# Mutating a nanobody against a bacterial carrier domain

The target was a carrier domain-containing protein from Gammaproteobacteria.

Target sequence: MNYEQLAKSILAKSLNIPENDIKSTHTINDLKDIDSVEFATLVAAIEKYTKTPIPVEDLLTIDTVHQIAKILEKNT

Starting nanobody, numbered sequentially along the chain: DVQLQASGGGSVQAGGSLRLSCVASQNFPNFIITGWYRQVPGSQRERVALIFGDRADYAGSVEGRFTISRDNAKNSIYLQMNNLKPEDSAVYYCRAFGRRSYWGQGTQVTVSS

This is the structural model for those sequences.
């Protein structure tokens, strides 16, 4: 599984932006200025693929697209 | 600017209970993750508990004894501390994570044998 490509696909859909505009080094805030409700929605979208809730301490590591890919890899 | 006001600390004997409170001055719904850390002199602050929605995460040393909760209507988080031990003695700090991270000023917990 290409977890970087999966992370970009999830972000493109959740944030309504073109997938080709997303780079692994982007932070979520580089892509869109989101609030806590939008962040919770993004977490729910990620969890559709992990099938289990992401531990809260891992959620603190979410900053870049690459870090989302790492969370997907760890929990899939 | 956001201020976090922690309270509820004090002195108790081992086996006792305390409940810590932390209230935000503003913008509490914008904080994604909130929680409690603690620090003894000479050490780094360590995570005690974090909460995201109804999901909580605890340090192993406090699991089963401490319960974190969050009340968005009151702009507050709480830490219920049961079966306290001398090693729980520390300054407890609340922390909120949003676009920026904020710390409260701390509240002292002292547990005597």
């Amino acid at each position: 599984m290409n977890y970087e490509q999966l992370a970009k696909s999830i972000l493109a859909k959740s944030l309504n932006i073109p997938e080709n505009d997303i780079k692994s080094t982007h932070t979520i805030n580089d892509l869109k200025d989101i609030d806590s409700v939008e962040f919770a929605t993004l977490v729910a979208a990620i969890e559709k693929y992990t099938k289990t809730p992401i531990p809260v301490e891992d959620l603190l590591t979410i900053d870049t697209v690459h870090q989302i890919a790492k969370i997907l890899e760890k929990n899939t | 600017d956001v201020q976090l006001q922690a309270s509820g600390g004090g002195s108790v004997q081992a086996g006792g209970s305390l409940r810590l409170s932390c209230v935000a001055s503003q913008n509490f719904p914008n904080f994604i993750i909130t929680g409690w850390y603690r620090q003894v002199p000479g050490s780094q602050r360590e995570r005690v508990a974090l909460i995201f929605g109804d999901r909580a995460d605890y340090a192993g040393s406090v699991e089963g004894r401490f319960t974190i909760s969050r009340d968005n209507a009151k702009n507050s988080i709480y830490l219920q501390m049961n079966n306290l031990k001398p090693e729980d003695s520390a300054v407890y700090y609340c922390r909120a994570f949003g676009r920026r991270s904020y710390w409260g000023q701390g509240t002292q917990v002292t547990v005597s044998s």

All structures and binding outcomes here are computer predictions, and none was measured.

1. The first candidate carried p.Phe52Leu + p.Arg55Leu, both in CDR2. Phe52 lay against target Phe39, Ala40, Val43, Val56 and Leu59, while Arg55 formed a salt bridge with target Glu47, hydrogen-bonded to the Ile54 backbone and touched Val56. The modelled interaction became far weaker, and the starting design remained the parent. No reliable pose emerged. Shrinking a well-surrounded ring while removing a charge pair probably took away too much support, though the two effects cannot be separated.

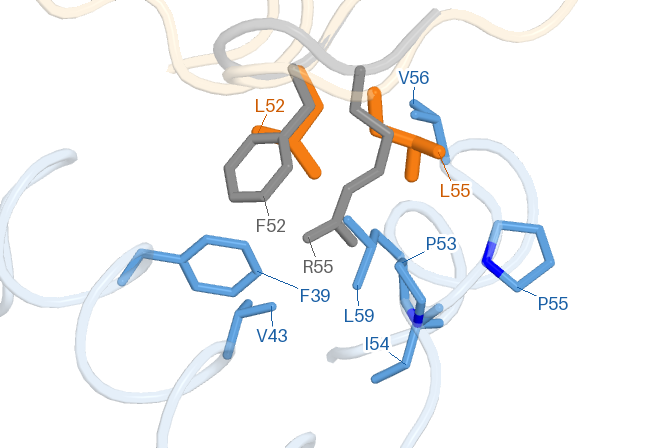
p.Phe52Leu + p.Arg55Leu laid onto the parent's pose near target Phe39, Val43 and Val56, with old side chains gray, new ones orange and target residues blue. These views use one predicted model apiece and draw its polar contacts as dashes; a bond that most other predictions lack is treated as absent in the text.

2. Next came p.Leu50Tyr + p.Phe97Ile. Leu50, in CDR2, touched target Val56 and Leu60, and Phe97, in CDR3, also rested on Leu60. The pair weakened the modelled interaction and was dropped. The nanobody could not be placed with confidence, so contacts offer no explanation, although both mutations reshaped the surface meeting the same target leucine.

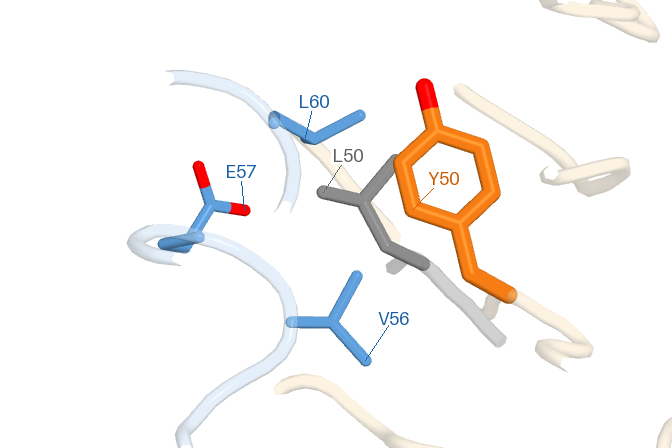
p.Leu50Tyr beside target Val56, Glu57 and Leu60.

3. In p.Ile32Arg + p.Phe97Trp, the residues replaced were a CDR1 isoleucine lying on target Phe39 and the phenylalanine on target Leu60. The modelled interaction grew stronger, and this candidate became the parent. Arg32 kept the Phe39 contact and added a hydrogen bond to target Asn29, while Trp97 stayed on Leu60. Arginine can lay its long stem against a ring and still reach a polar partner, which may have helped, but the larger tryptophan could also have contributed.

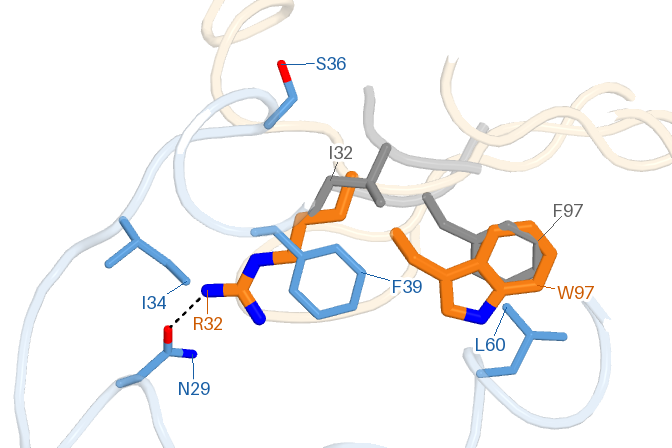
p.Ile32Arg + p.Phe97Trp with target Asn29, Phe39 and Leu60.

4. The mutations p.Ile33Leu + p.Phe52Met exchanged hydrophobic residues for others. Ile33 had started out against target Val56, Leu59 and Leu60, and Phe52 covered the neighbouring patch from Phe39 to Leu59. The result was a weaker modelled interaction, and the parent was retained. Leu33 touched Phe39 instead, and Met52 reached Phe39, Val43 and Leu59 but neither Ala40 nor Val56. Binder Arg32 gained a hydrogen bond to the target Ile62 backbone, while binder Asp57 lost one to the Val56 backbone. Shape, as well as hydrophobicity, seems to matter on this surface.

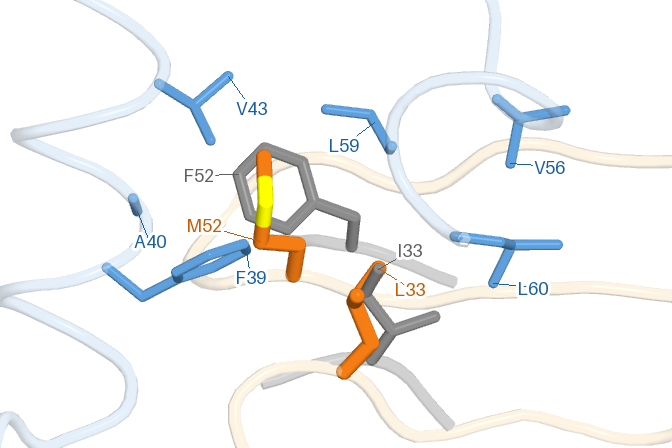
p.Ile33Leu + p.Phe52Met against target Phe39, Val43, Leu59 and Leu60.

5. With p.Arg32Leu + p.Leu50Asn, the candidate replaced the arginine that engaged target Asn29 and Phe39, and the leucine now lying against target Val56 and Glu57. The modelled interaction weakened, so neither was kept. Leu32 only grazed target Ser36, and Asn50 touched Leu60. Binder Asp57 lost its backbone partner and sat near the like-charged target Glu57, Pro29 lost a hydrogen bond to Ser36, and Phe52 left Phe39. Such scattered losses suggest that the whole interface sat less well.

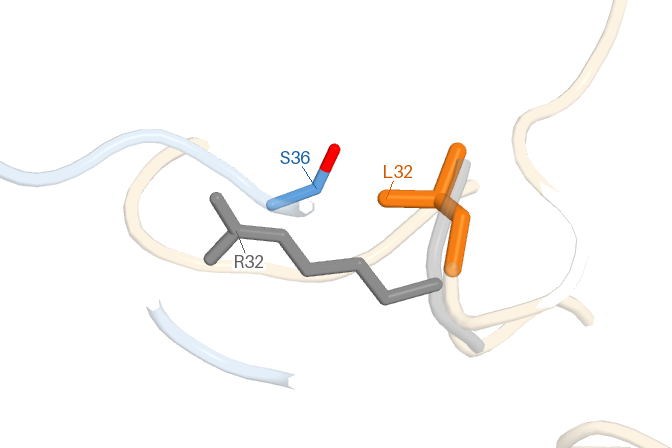
p.Arg32Leu near target Ser36, with the old binder laid onto the new pose.

6. The combination p.Pro29Thr + p.Phe52Leu + p.Arg55Tyr involved two loops. Pro29, in CDR1, hydrogen-bonded through its backbone to target Ser36, Phe52 sat on the hydrophobic patch, and Arg55 paired with target Glu47. This left the modelled interaction much weaker and the parent unchanged. As in candidate 1, there was no dependable pose. Tyrosine can donate a hydrogen bond but lacks arginine's charge, so the same double loss in CDR2 is a plausible cause.

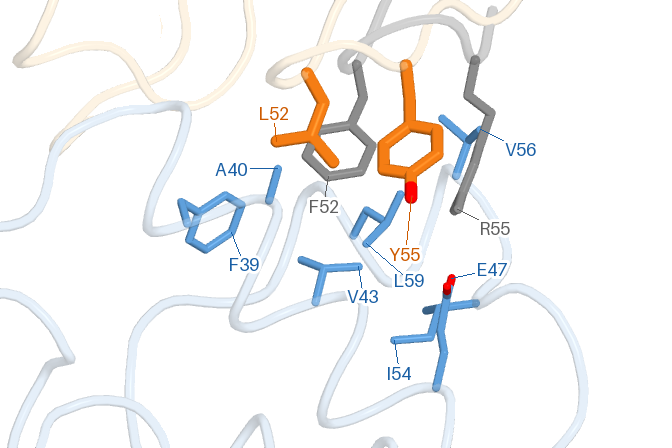
p.Phe52Leu + p.Arg55Tyr among target Phe39, Val43, Glu47 and Leu59.

7. In p.Phe31Tyr + p.Arg32Pro + p.Asp57Leu, the outgoing Phe31 just brushed target Ser36, Arg32 engaged Asn29 and Phe39, and Asp57 touched target Val56 and hydrogen-bonded to its backbone. A far weaker modelled interaction followed, and the set was discarded. The pose was too uncertain to read. Proline restricts a loop's backbone, and neither it nor leucine could supply the side-chain hydrogen bonds that were removed, so there are several possible causes.

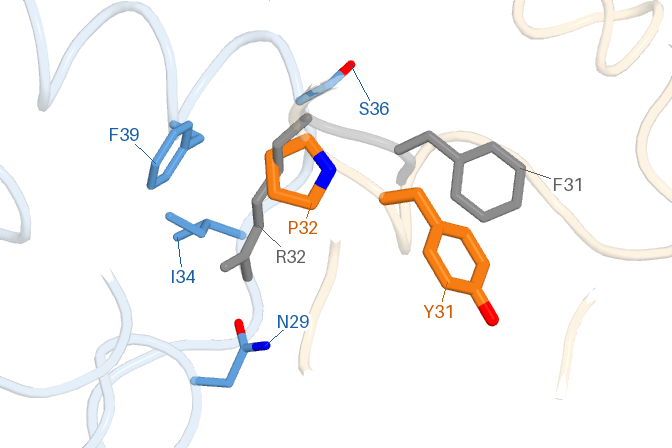
p.Phe31Tyr + p.Arg32Pro near target Asn29, Ser36 and Phe39.

8. The pair p.Pro29Thr + p.Arg55Asn revisited the proline at target Ser36 and the arginine at target Glu47. The modelled interaction was again much weaker, and the parent stood. No convincing pose formed, even with Phe52 intact. Asparagine is short and neutral, which points to the missing salt bridge, but Thr29 was also present in candidate 6 and may share responsibility.

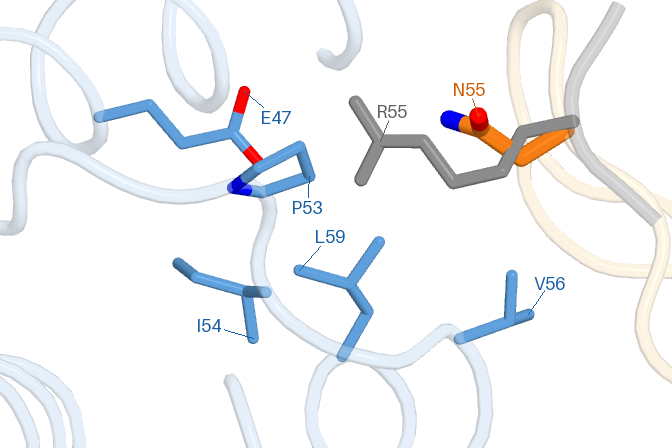
p.Arg55Asn laid onto the parent's pose near target Glu47, Ile54 and Val56.

9. Two aromatic residues entered with p.Arg32Phe + p.Leu50Tyr, replacing the arginine on target Asn29 and Phe39 and the leucine on target Val56 and Glu57. The modelled interaction came out weaker, and they were not carried forward. Phe32 lay against target Ile34, Asp35 and Phe39, and Tyr50 against Val56 and Leu60. However, the hydrogen bond to Asn29 was gone, as was that from binder Asp57 to the Val56 backbone. The extra packing apparently did not make up for these polar contacts.

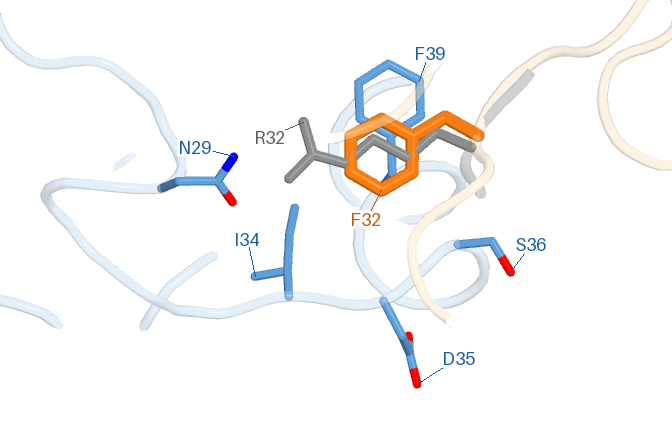
p.Arg32Phe beside target Asn29, Ile34, Asp35 and Phe39.

10. The candidate p.Pro29Ser + p.Trp97Leu changed the proline whose backbone bound target Ser36 and the tryptophan resting on target Leu60. It strengthened the modelled interaction and became the new parent. Ser29 kept a backbone-to-backbone hydrogen bond with Ser36, and Leu97 still touched Leu60. Binder Phe31 gained its own backbone bond to Ser36, Arg32 reached the target Ile62 backbone, and Ile33 moved onto Phe39. In exchange, Ile33 and Leu50 left target Val56, and framework Arg47 lost a salt bridge to target Glu57. Removing proline may have let CDR1 settle more closely, though the smaller residue at 97 could also have allowed the adjustment.

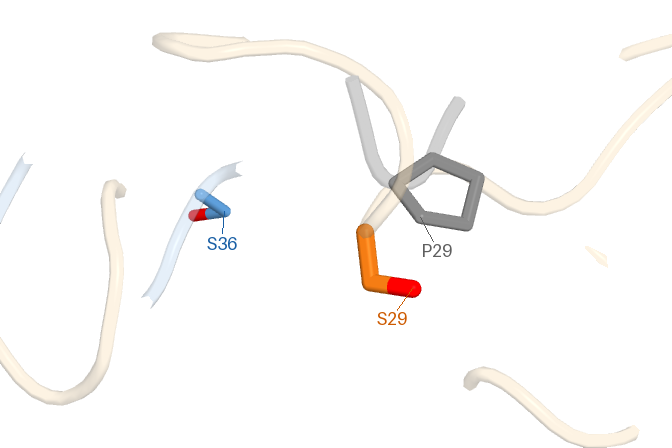
p.Pro29Ser next to target Ser36.

11. Next was p.Ser29Pro + p.Phe52Tyr + p.Gly53Arg. In the parent, Ser29 and Gly53 both used their backbones to hydrogen-bond with target Ser36, and Phe52 lay on Phe39, Ala40 and Leu59. The modelled interaction lost strength, so the parent was kept. The pose shifted: Pro29 had no lasting contact, Tyr52 touched Phe39, Val43, Val56 and Leu59, and Arg53 leaned on Ala40. Binder Phe31 lost its bond to Ser36, and Arg32 lost both of its hydrogen bonds. The binder Arg47 salt bridge returned, but evidently could not offset the loss of the network around Ser36.

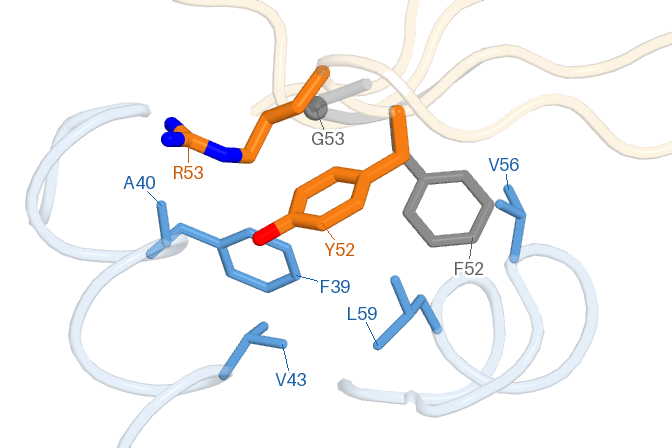
p.Phe52Tyr + p.Gly53Arg near target Phe39, Ala40 and Val43, with the old binder laid onto the new pose.

12. The set p.Ser29Leu + p.Asn30Lys + p.Gly53Val altered the same two partners of target Ser36, along with an asparagine that lightly touched target Ile34 and Asp35. The modelled interaction was weaker, and the set was left behind. Leu29 still bound Ser36 through its backbone, whereas Lys30 only skimmed Ser36 and Val53 only skimmed Ala40. The hydrogen bonds from position 53 vanished, as did those of Phe31 to Ser36 and Arg32 to Ile62. Glycine, having no side chain, may be what lets CDR2 approach Ser36 closely.

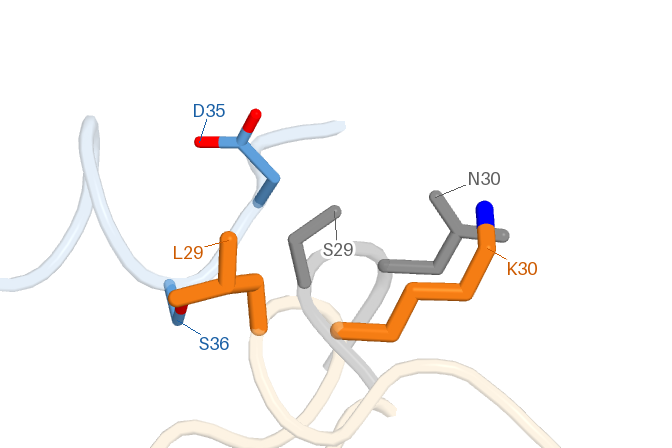
p.Ser29Leu + p.Asn30Lys beside target Asp35 and Ser36.

13. In p.Gly53Phe + p.Arg99Met, the glycine at target Ser36 was replaced together with a CDR3 arginine that lay against target Asn29 and formed a salt bridge with Asp33. The modelled interaction weakened sharply, leaving the parent in place. Phe53 rested on Ala40 without bonding to Ser36, and Met99 kept the Asn29 contact but could not pair with Asp33. Binder Phe31 and Arg32 again lost their hydrogen bonds to the target backbone. Losing a charge pair on top of the disruption at Ser36 may explain the size of the drop.

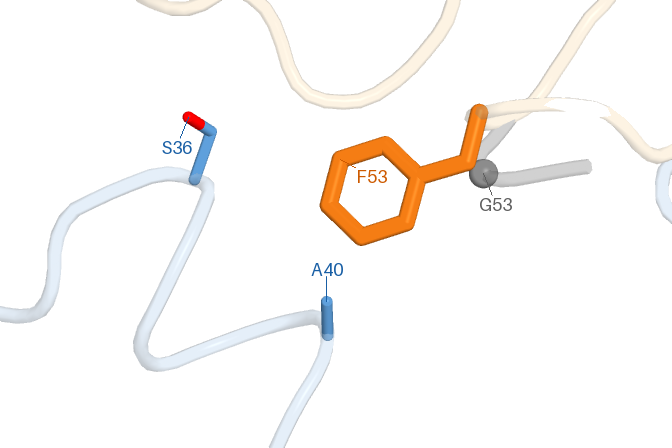
p.Gly53Phe near target Ser36 and Ala40, with the old binder laid onto the new pose.

14. All of p.Phe52Ala + p.Gly53Thr + p.Arg55Gly fell in CDR2, at the residues contacting the target's Phe39 patch, Ser36 and Glu47, respectively. The modelled interaction was far weaker, and the candidate was set aside. It had no trustworthy pose, presumably because the loop's packing, close backbone approach and charge were all altered at once.

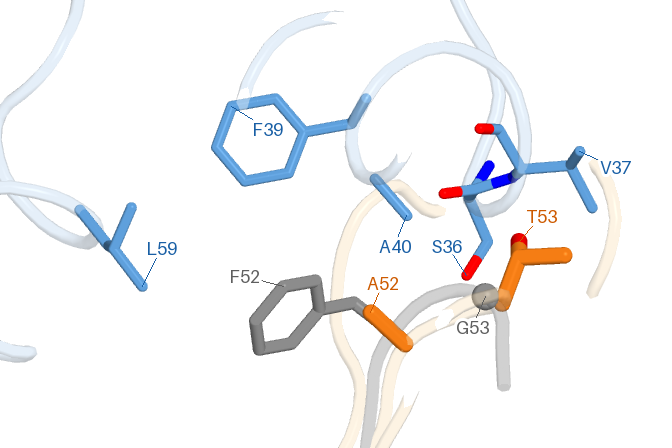
p.Phe52Ala + p.Gly53Thr laid onto the parent's pose near target Ser36, Phe39, Ala40 and Leu59.

15. With p.Ser29Arg + p.Ile33Ala, the changes were to the serine bonded to target Ser36 and the isoleucine lying on target Phe39, Leu59 and Leu60. They greatly weakened the modelled interaction and were not adopted. Arg29 preserved the backbone bond, but Ala33 made no persistent contact. Binder Phe52 also left Ala40, and Gly53 lost one hydrogen bond to Ser36. The likelier cause is that alanine was too short to reach the hydrophobic surface, although arginine was not tested alone.

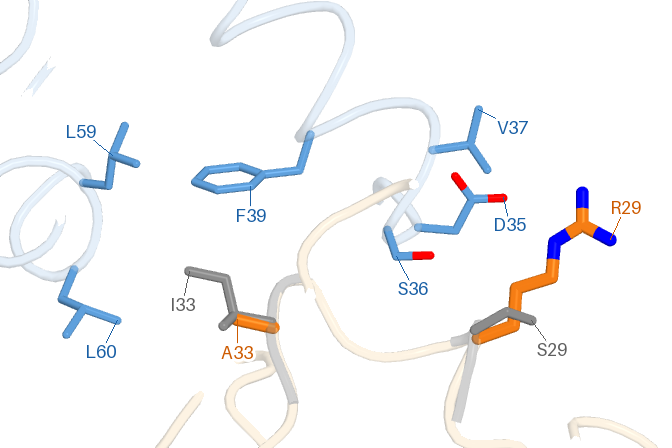
p.Ser29Arg + p.Ile33Ala with target Ser36, Phe39, Leu59 and Leu60.

16. The mutations p.Phe28Ile + p.Ala56Thr + p.Ser101Asp, one in each CDR, replaced residues with no regular target contact. The modelled interaction became stronger, and all three were kept. The new residues made no regular contact either, while binder Arg32 gained packing against target Ile34 and lost its hydrogen bond to Asn29. The contacts do not explain the gain, which may reflect an indirect effect on loop shape.

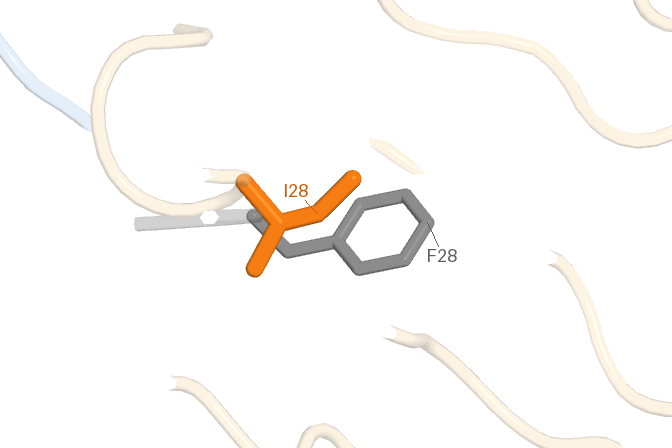
p.Phe28Ile, with no target residue close enough to be drawn.

Candidate 16 was the best overall, differing from the start by p.Phe28Ile + p.Pro29Ser + p.Ile32Arg + p.Ala56Thr + p.Phe97Leu + p.Ser101Asp. Its modelled interaction was far stronger than the starting design's, although the interface was predicted with only moderate confidence.

Final sequence: DVQLQASGGGSVQAGGSLRLSCVASQNISNFRITGWYRQVPGSQRERVALIFGDRTDYAGSVEGRFTISRDNAKNSIYLQMNNLKPEDSAVYYCRALGRRDYWGQGTQVTVSS

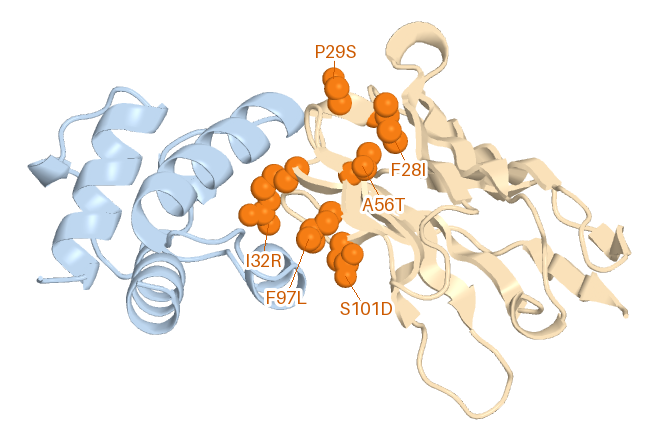
The final complex, with the target pale blue, the binder pale orange and side chains that differ from the start as orange spheres.

Because mutations always came in groups, the preferences at single positions are inferences. The predictions favored a hydrophobic core of binder Phe52, Ile33 and Leu50 over target Phe39, Ala40, Leu59 and Leu60. Beside it, they favored backbone hydrogen bonds to target Ser36 from binder residues 29, 31 and 53, with serine at 29 and glycine at 53. Arginine suited three positions: 55 opposite target Glu47, 99 opposite Asp33, and 32, where it could lie on Ile34 and Phe39 while bonding to the Ile62 backbone. Position 97 accepted tryptophan or leucine, so it did not appear to need a ring.

The changes to avoid, on these predictions, were removing those arginines, adding a side chain at 53, shortening Ile33, and replacing Phe52 or Leu50, even with residues of similar character.